# Designing a nanobody against an antitoxin SocA-like Panacea domain-containing protein

Bacterial target: MYTAVDLSKYIVNKCVADGHPISNLQLQKILYYIQVEFLKQGKTAFTDQIEAWQFGPVVPNAYYYFCGFGAMRITEQYDGAAQPLAEDIDSIDNIVQEKSTMNPWQVVADTHRPGGAWESIYRDGEGNHQVIPLAVMRKLG

Starting nanobody (both chains numbered sequentially): EVQLVESGGGLVQTGDSLRLSCAASGSIDSIDQMAWFRQAPGKQRELVARVIYDDRTEYADFAKVRFTISRDTAKQTVYLQMSSLRPEDTAVYYCAVLDDFVNYWGQGTQVTVSS

Computed backbone of the complex, before any changes:
């Protein structure tokens, strides 16, 4: 179990070190997919809430921490990053590597898939900023 | 584009109240959310409170009891009512207009709380 901010610091630091810094938009989708993957394993990566926003799921606690970068890539390295457990690190790193190198708008589109968790809450804008419950992500994520 | 102007900062004493205002102008017919942030010297800028397009509000833990965010949609203005101010509230307070990836920031207004 991590906090979304501490896990975000790990993700950002890894992406900078790998030579592929990411934007806040990309970070939010990576956090979402990490949580979905942990739910498939019967656990959670973090307890921070995930909301349905126009361009996909967002973890507001992490979003506001990094929103000073706007749409730019996050090039800073952070102290206090999460130290993923040995049992978690492969799942986290695989998602980070996969999603950080994809076209960001394709990642957004993937979160918008019909019948998925985001769509079921966002409902064409009526659910904008509503929490996506863990149960919904478990079933439809 | 969008311009944000904060006002209402100043020097106050511990226990005082202060009301910050932020007027937005420009092409912002559909504001998703407005927020107040603060940054104390040597610290990370942090969220204080946000208000979203349907007037729901959320607050940082330190602000939940003592601060109130509100807005006047007709004037495109957001307010932060701060009460029971403490020296640790000393910071530059920034107004922001936010969506998923685009954000606009004001220049900031200084709030200084003396003991």
């Amino acid at each position: 179990m991590y906090t979304a901010v501490d896990l975000s610091k790990y993700i950002v630091n890894k992406c900078v070190a790998d030579g592929h810094p990411i934007s806040n938009l990309q970070l939010q989708k990576i956090l979402y997919y990490i949580q979905v993957e942990f739910l498939k394993q019967g656990k959670t990566a973090f307890t921070d809430q995930i909301e349905a926003w126009q361009f996909g799921p967002v973890v507001p606690n992490a979003y506001y921490y990094f929103c000073g970068f706007g749409a730019m890539r996050i090039t800073e390295q952070y102290d206090g990053a999460a130290q993923p457990l040995a049992e978690d690190i492969d799942s986290i790193d695989n998602i980070v590597q996969e999603k950080s190198t994809m076209n960001p708008w394709q990642v957004v589109a993937d979160t918008h898939r019909p019948g998925g968790a985001w769509e079921s809450i966002y409902r064409d804008g009526e659910g904008n900023h509503q929490v996506i419950p863990l149960a919904v992500m478990r079933k439809l994520g | 584009e969008v311009q944000l102007v904060e006002s209402g900062g100043g020097l106050v004493q511990t226990g005082d109240s202060l009301r910050l205002s932020c007027a937005a102008s420009g092409s912002i017919d559909s504001i998703d959310q407005m927020a107040w942030f603060r940054q104390a010297p040597g610290k990370q800028r942090e969220l204080v409170a946000r208000v979203i397009y349907d007037d729901r509000t959320e607050y940082a833990d330190f602000a939940k009891v003592r601060f109130t965010i509100s807005r006047d949609t007709a004037k495109q203005t957001v307010y932060l009512q701060m009460s029971s101010l403490r020296p640790e509230d000393t910071a530059v307070y920034y107004c922001a207009v936010l969506d998923d990836f685009v954000n606009y920031w004001g220049q900031g207004t200084q709030v200084t709380v003396s003991s």

All structures and effects described here come from computation, not from experiment.

## Y53H+F101L

Q: What do Y53H in CDR2 and F101L in CDR3 do to the starting design?

A: The design ranks worse, so the starting sequence stays. Y53 rests against target N128 and H129, whereas the smaller histidine only hydrogen-bonds to the N128 backbone. Leucine keeps F101's contacts with target F55 and W105. Lost packing at position 53 may be the cost, though neither change is tested alone.

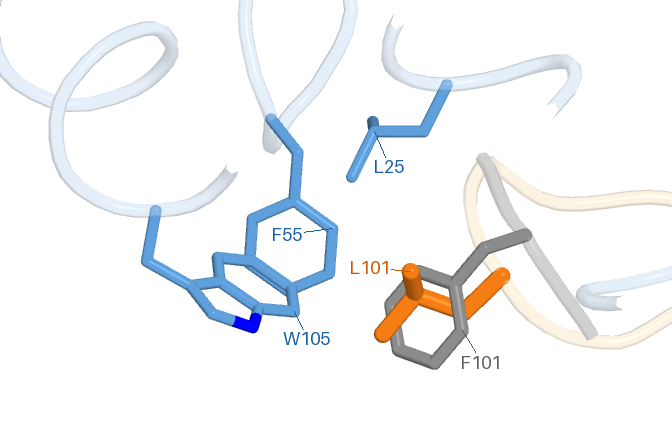
F101L beside target L25, F55 and W105, with the old side chain gray, the new one orange and target residues blue. Dashes in these pictures mark polar contacts in a single prediction; only those that persist from model to model count as bonds in the text.

## L98V+D100N

Q: How does CDR3 take L98V+D100N?

A: Predicted affinity decreases sharply, and no reliable binding mode emerges. L98 lies against target Y64, while D100 touches target W53 and F55 and hydrogen-bonds to the F55 backbone. Valine's shorter reach or the loss of aspartate's charge could be responsible.

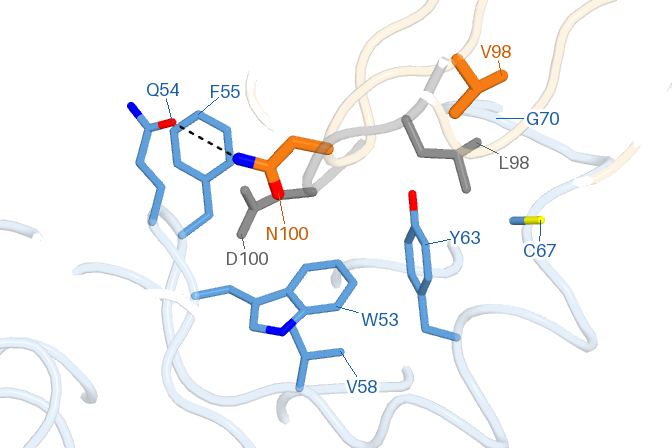
L98V+D100N near target W53, Q54, F55, V58, Y63, C67 and G70.

## D32L+F101Y

Q: What follows from D32L in CDR1 together with F101Y?

A: The design underperforms badly in silico and cannot be placed with confidence. Leucine cannot reproduce D32's side-chain hydrogen bonding, which involves target N128 and H129. Tyrosine adds a polar hydroxyl to the ring that meets target F55 and W105. Either might hurt.

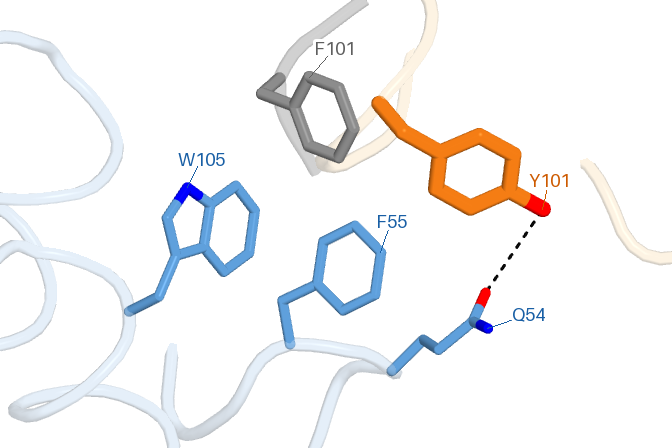
F101Y beside target Q54, F55 and W105.

## Q33G+D100Q

Q: What happens with Q33G in CDR1 and D100Q?

A: A large predicted loss results, with no dependable model of the complex. Glycine removes the side chain that touches target W53 and hydrogen-bonds to target Y64, and it may loosen the loop. Glutamine makes position 100 longer and neutral.

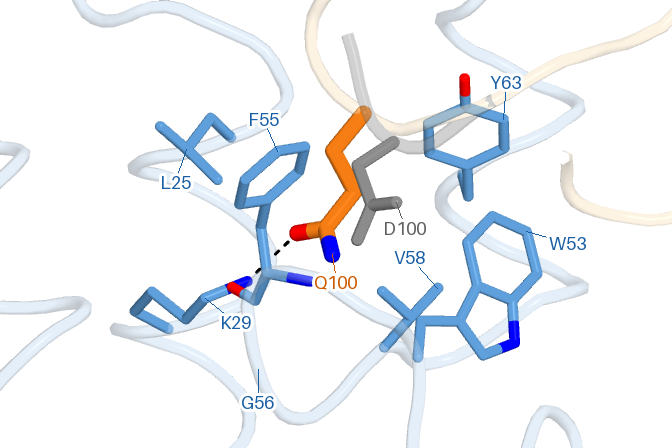
D100Q among target L25, K29, W53, F55, G56, V58 and Y63.

## Q33T+R56T

Q: How do threonines serve in Q33T+R56T?

A: They rank far worse. T33 only grazes target Y64 and H129, losing glutamine's hydrogen bond. In CDR2, R56 bonds to the target N128 backbone, but T56 makes no lasting contact. Threonine seems too short for these jobs.

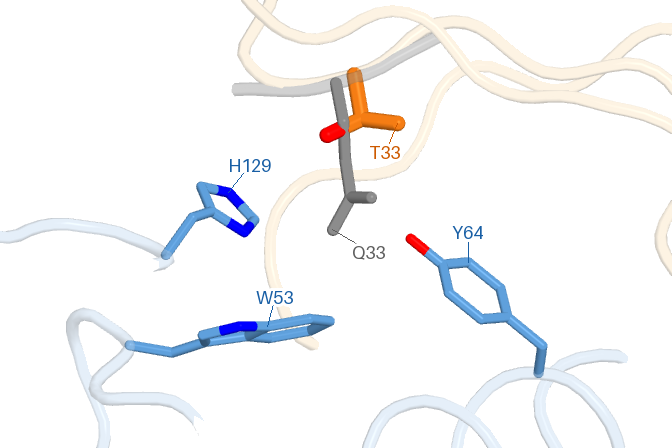
Q33T beside target W53, Y64 and H129.

## R50D+D100N

Q: What comes of reversing a CDR2 charge in R50D+D100N?

A: The pair is predicted to be very harmful, and the nanobody docks differently. R50 forms a salt bridge with target E51 and both leans on and hydrogen-bonds to target Y64. D50, which E51 would likely repel, merely brushes target C67 and G68. N100 still touches target F55 and bonds to Q54.

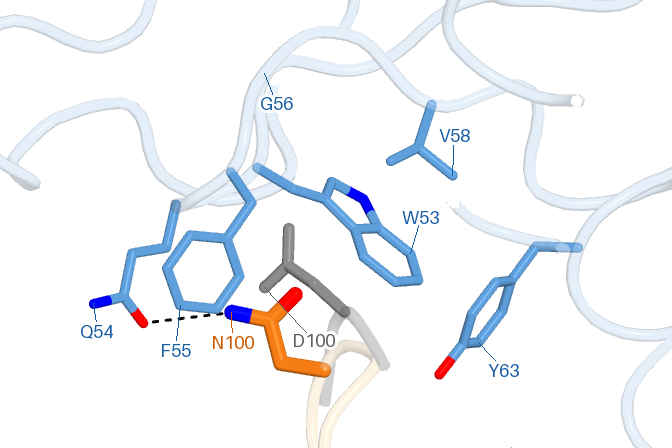
D100N among target W53, Q54, F55, G56, V58 and Y63.

## F101I+V102F

Q: And F101I+V102F, side by side in CDR3?

A: This design outperforms the start in silico and becomes the best design so far. I101 keeps the contacts with target F55 and W105. V102 has no stable partner, but the larger F102 reaches target A71, and this added nonpolar contact plausibly helps. Binder N103 also trades its bond to the target C67 backbone for contact with G70.

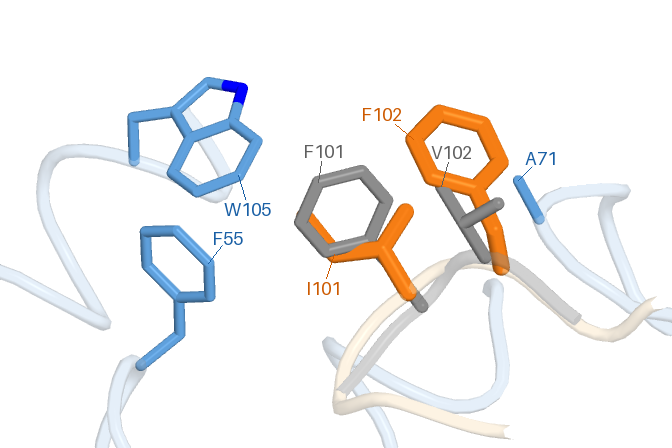
F101I+V102F beside target F55, A71 and W105.

## D99I+F102I

Q: With those changes carried forward, what does D99I+F102I do in CDR3?

A: It ranks far below the best design so far, with no trustworthy placement. D99 bonds to target Y63 through its own backbone, so a branched isoleucine may act by disturbing the loop's shape. Position 102 also loses the ring that reaches target A71.

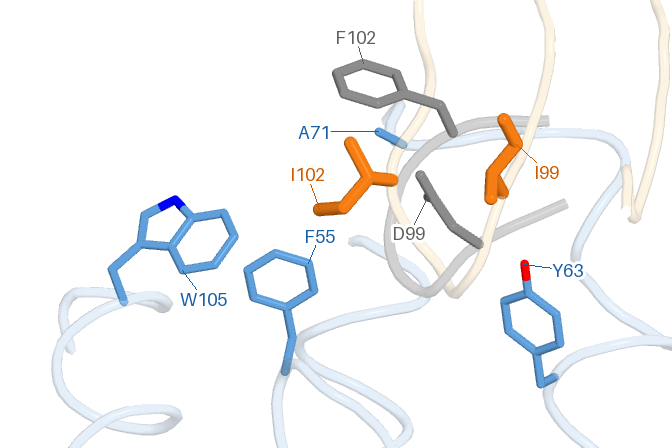
D99I+F102I near target F55, Y63, A71 and W105.

## Y53D+D100E

Q: How does Y53D+D100E compare?

A: Predicted affinity decreases steeply. D53 hardly reaches target N128, where tyrosine covers both N128 and H129. E100 retains target W53 and F55 but loses Q54, and binder R50 loses a bond to target H129. As with histidine, shrinking position 53 may cost useful packing.

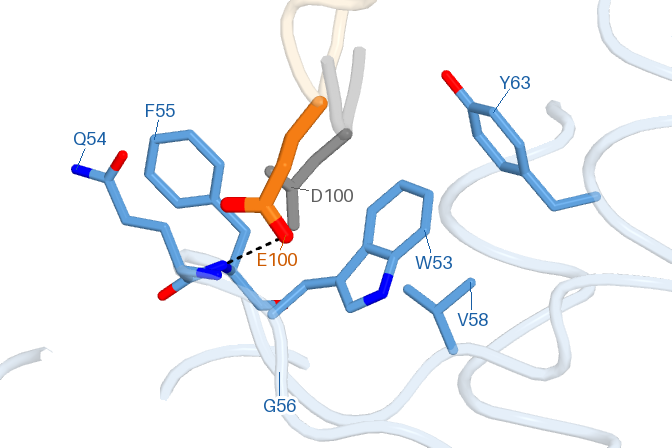
D100E among target W53, Q54, F55, G56, V58 and Y63.

## R50N+I52S

Q: What if CDR2 receives the smaller, polar side chains of R50N+I52S?

A: The predicted loss is large, and the docking is uncertain. Asparagine lacks the charge and length with which R50 engages target E51, Y64 and H129. Serine offers little of the nonpolar surface that I52 sets against H129.

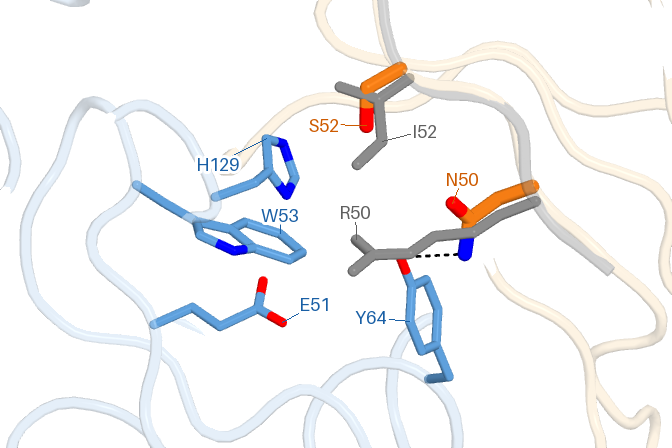
R50N+I52S near target E51, W53, Y64 and H129.

## D32L+N103Y

Q: What about D32L paired with N103Y in CDR3?

A: This design ranks much worse and finds no convincing fit. Leucine again removes the polar side chain facing target N128 and H129. N103 bonds to target Y63 and sits against C67 and G70, where a tyrosine may be too bulky.

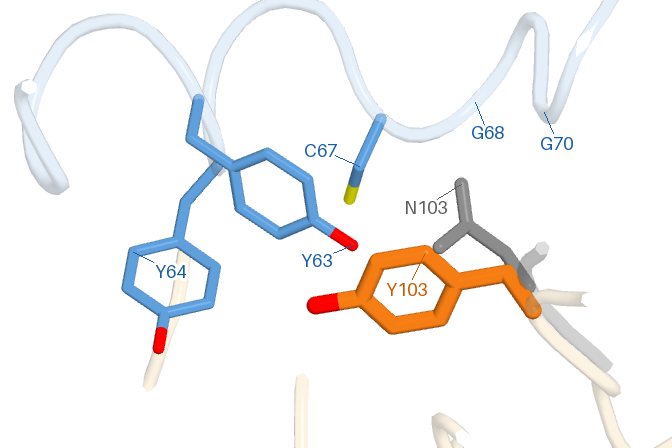
N103Y, overlaid on the earlier design's pose, near target Y63, Y64, C67, G68 and G70.

## D99E+D100E

Q: What does lengthening both CDR3 acids, D99E+D100E, do?

A: Predicted affinity increases, making this the best design so far. E100 forms a salt bridge with target K29 while keeping aspartate's contacts with W53, Q54 and F55. It also takes over the backbone bond to target Y63, leaving E99 without a lasting partner. The extra reach probably helps, but D100E forms no such bridge in Y53D+D100E, so context matters.

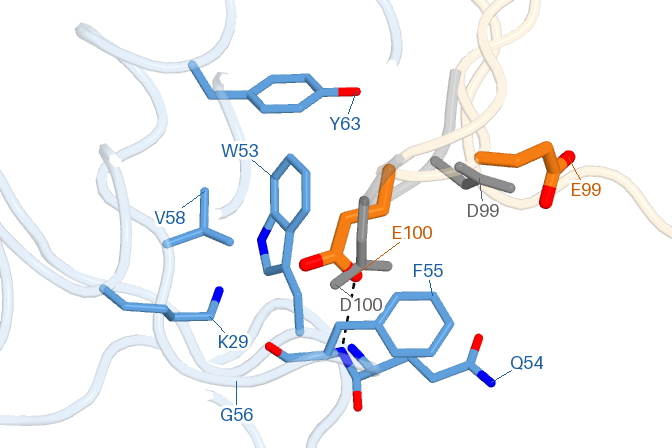
D99E+D100E among target K29, W53, Q54, F55, G56, V58 and Y63.

## I52L+N103S

Q: With both glutamates kept, how does I52L+N103S fare?

A: It brings a predicted gain and is carried forward. L52 meets target H129 as isoleucine does. S103 keeps the bond to the target C67 backbone but drops the one to Y63, and binder L98 gains contact with C67. Other contacts vanish, including binder R50's salt bridge with target E51, so the contacts do not readily explain the gain.

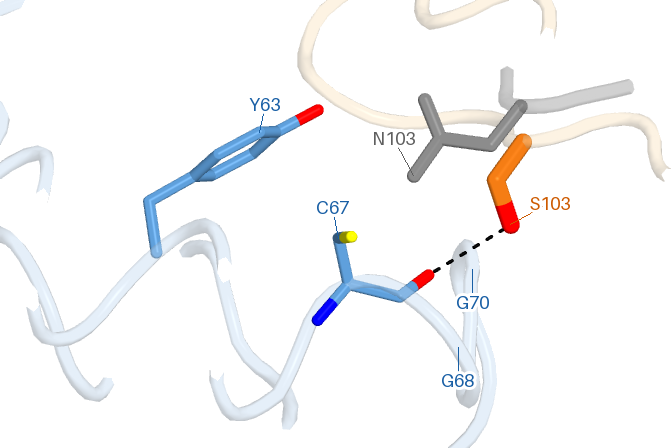
N103S beside target Y63, C67, G68 and G70.

## L98M+S103I

Q: What is the effect of L98M+S103I in CDR3?

A: The design strongly underperforms the best design so far in silico. M98 keeps target Y64 but loses C67. I103 touches C67 without serine's hydrogen bond, and binder F102 leaves target A71. These losses apparently outweigh the return of binder R50's salt bridge.

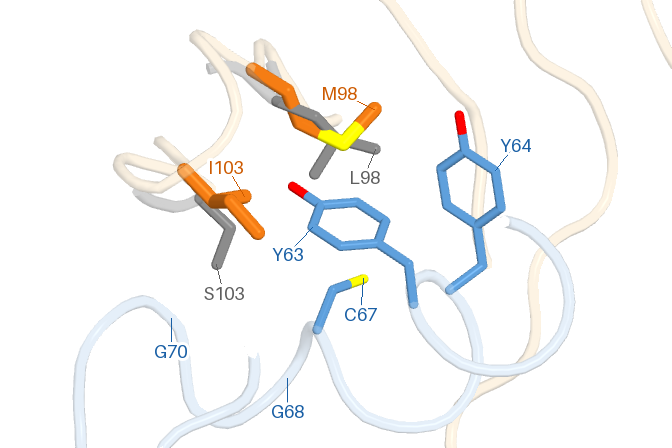
L98M+S103I near target Y63, Y64, C67, G68 and G70.

## Q33L+L98D

Q: What happens when Q33L+L98D swaps polar and nonpolar character?

A: The pair is predicted to be very harmful, leaving no credible pose. L33 cannot make glutamine's side-chain hydrogen bond to target Y64. D98 would put a charge where leucine covers target Y64 and C67, and burying a charge is usually costly.

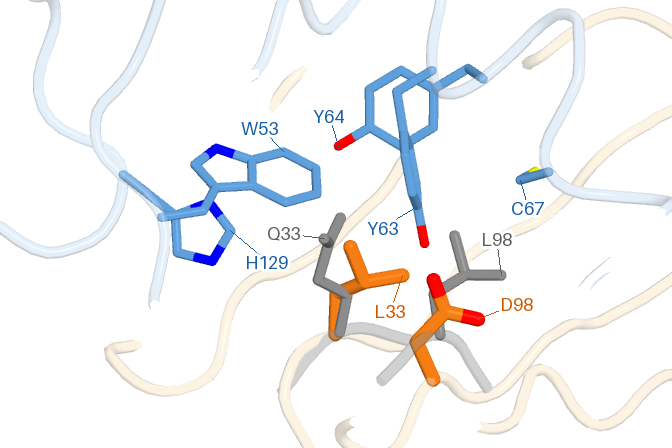
Q33L+L98D, overlaid on the earlier design's pose, near target W53, Y63, Y64, C67 and H129.

## What the target wants

The best design overall carries I52L+D99E+D100E+F101I+V102F+N103S. It ranks far better than the start, and its interface is predicted with confidence.

Its sequence: EVQLVESGGGLVQTGDSLRLSCAASGSIDSIDQMAWFRQAPGKQRELVARVLYDDRTEYADFAKVRFTISRDTAKQTVYLQMSSLRPEDTAVYYCAVLEEIFSYWGQGTQVTVSS

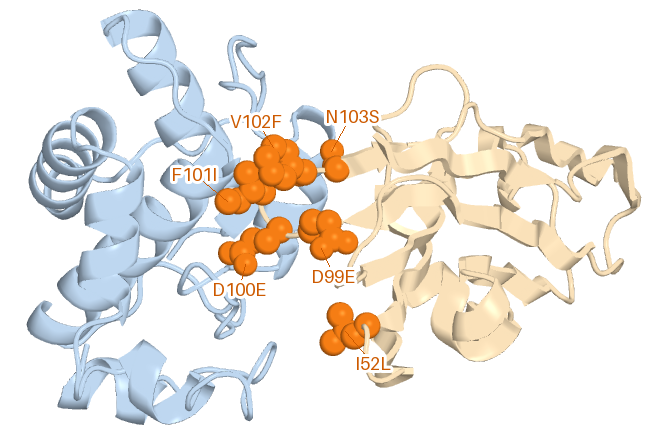
The whole final complex, with the target pale blue, the binder pale orange and side chains that differ from the start as orange spheres.

Because every change comes paired, preferences at single positions are inferences. Around target Y64 and C67, the predictions favor nonpolar cover from binder L98 and framework F37 and L47, with long hydrogen-bonding side chains at binder Q33 and R50. At target N128 and H129, they favor polar D32, aliphatic L52, aromatic Y53 and far-reaching R56 on the binder.

In CDR3, they favor glutamates at 99 and 100, the latter reaching target K29. Nonpolar I101 sits against target L25, F55, A71 and W105, F102 offers a ring to A71, and small, polar S103 bonds to the C67 backbone.

The predictions argue against shortening binder positions 33, 50, 53 or 56, neutralizing 100, charging 98, or placing large hydrophobic side chains at 32 or 103.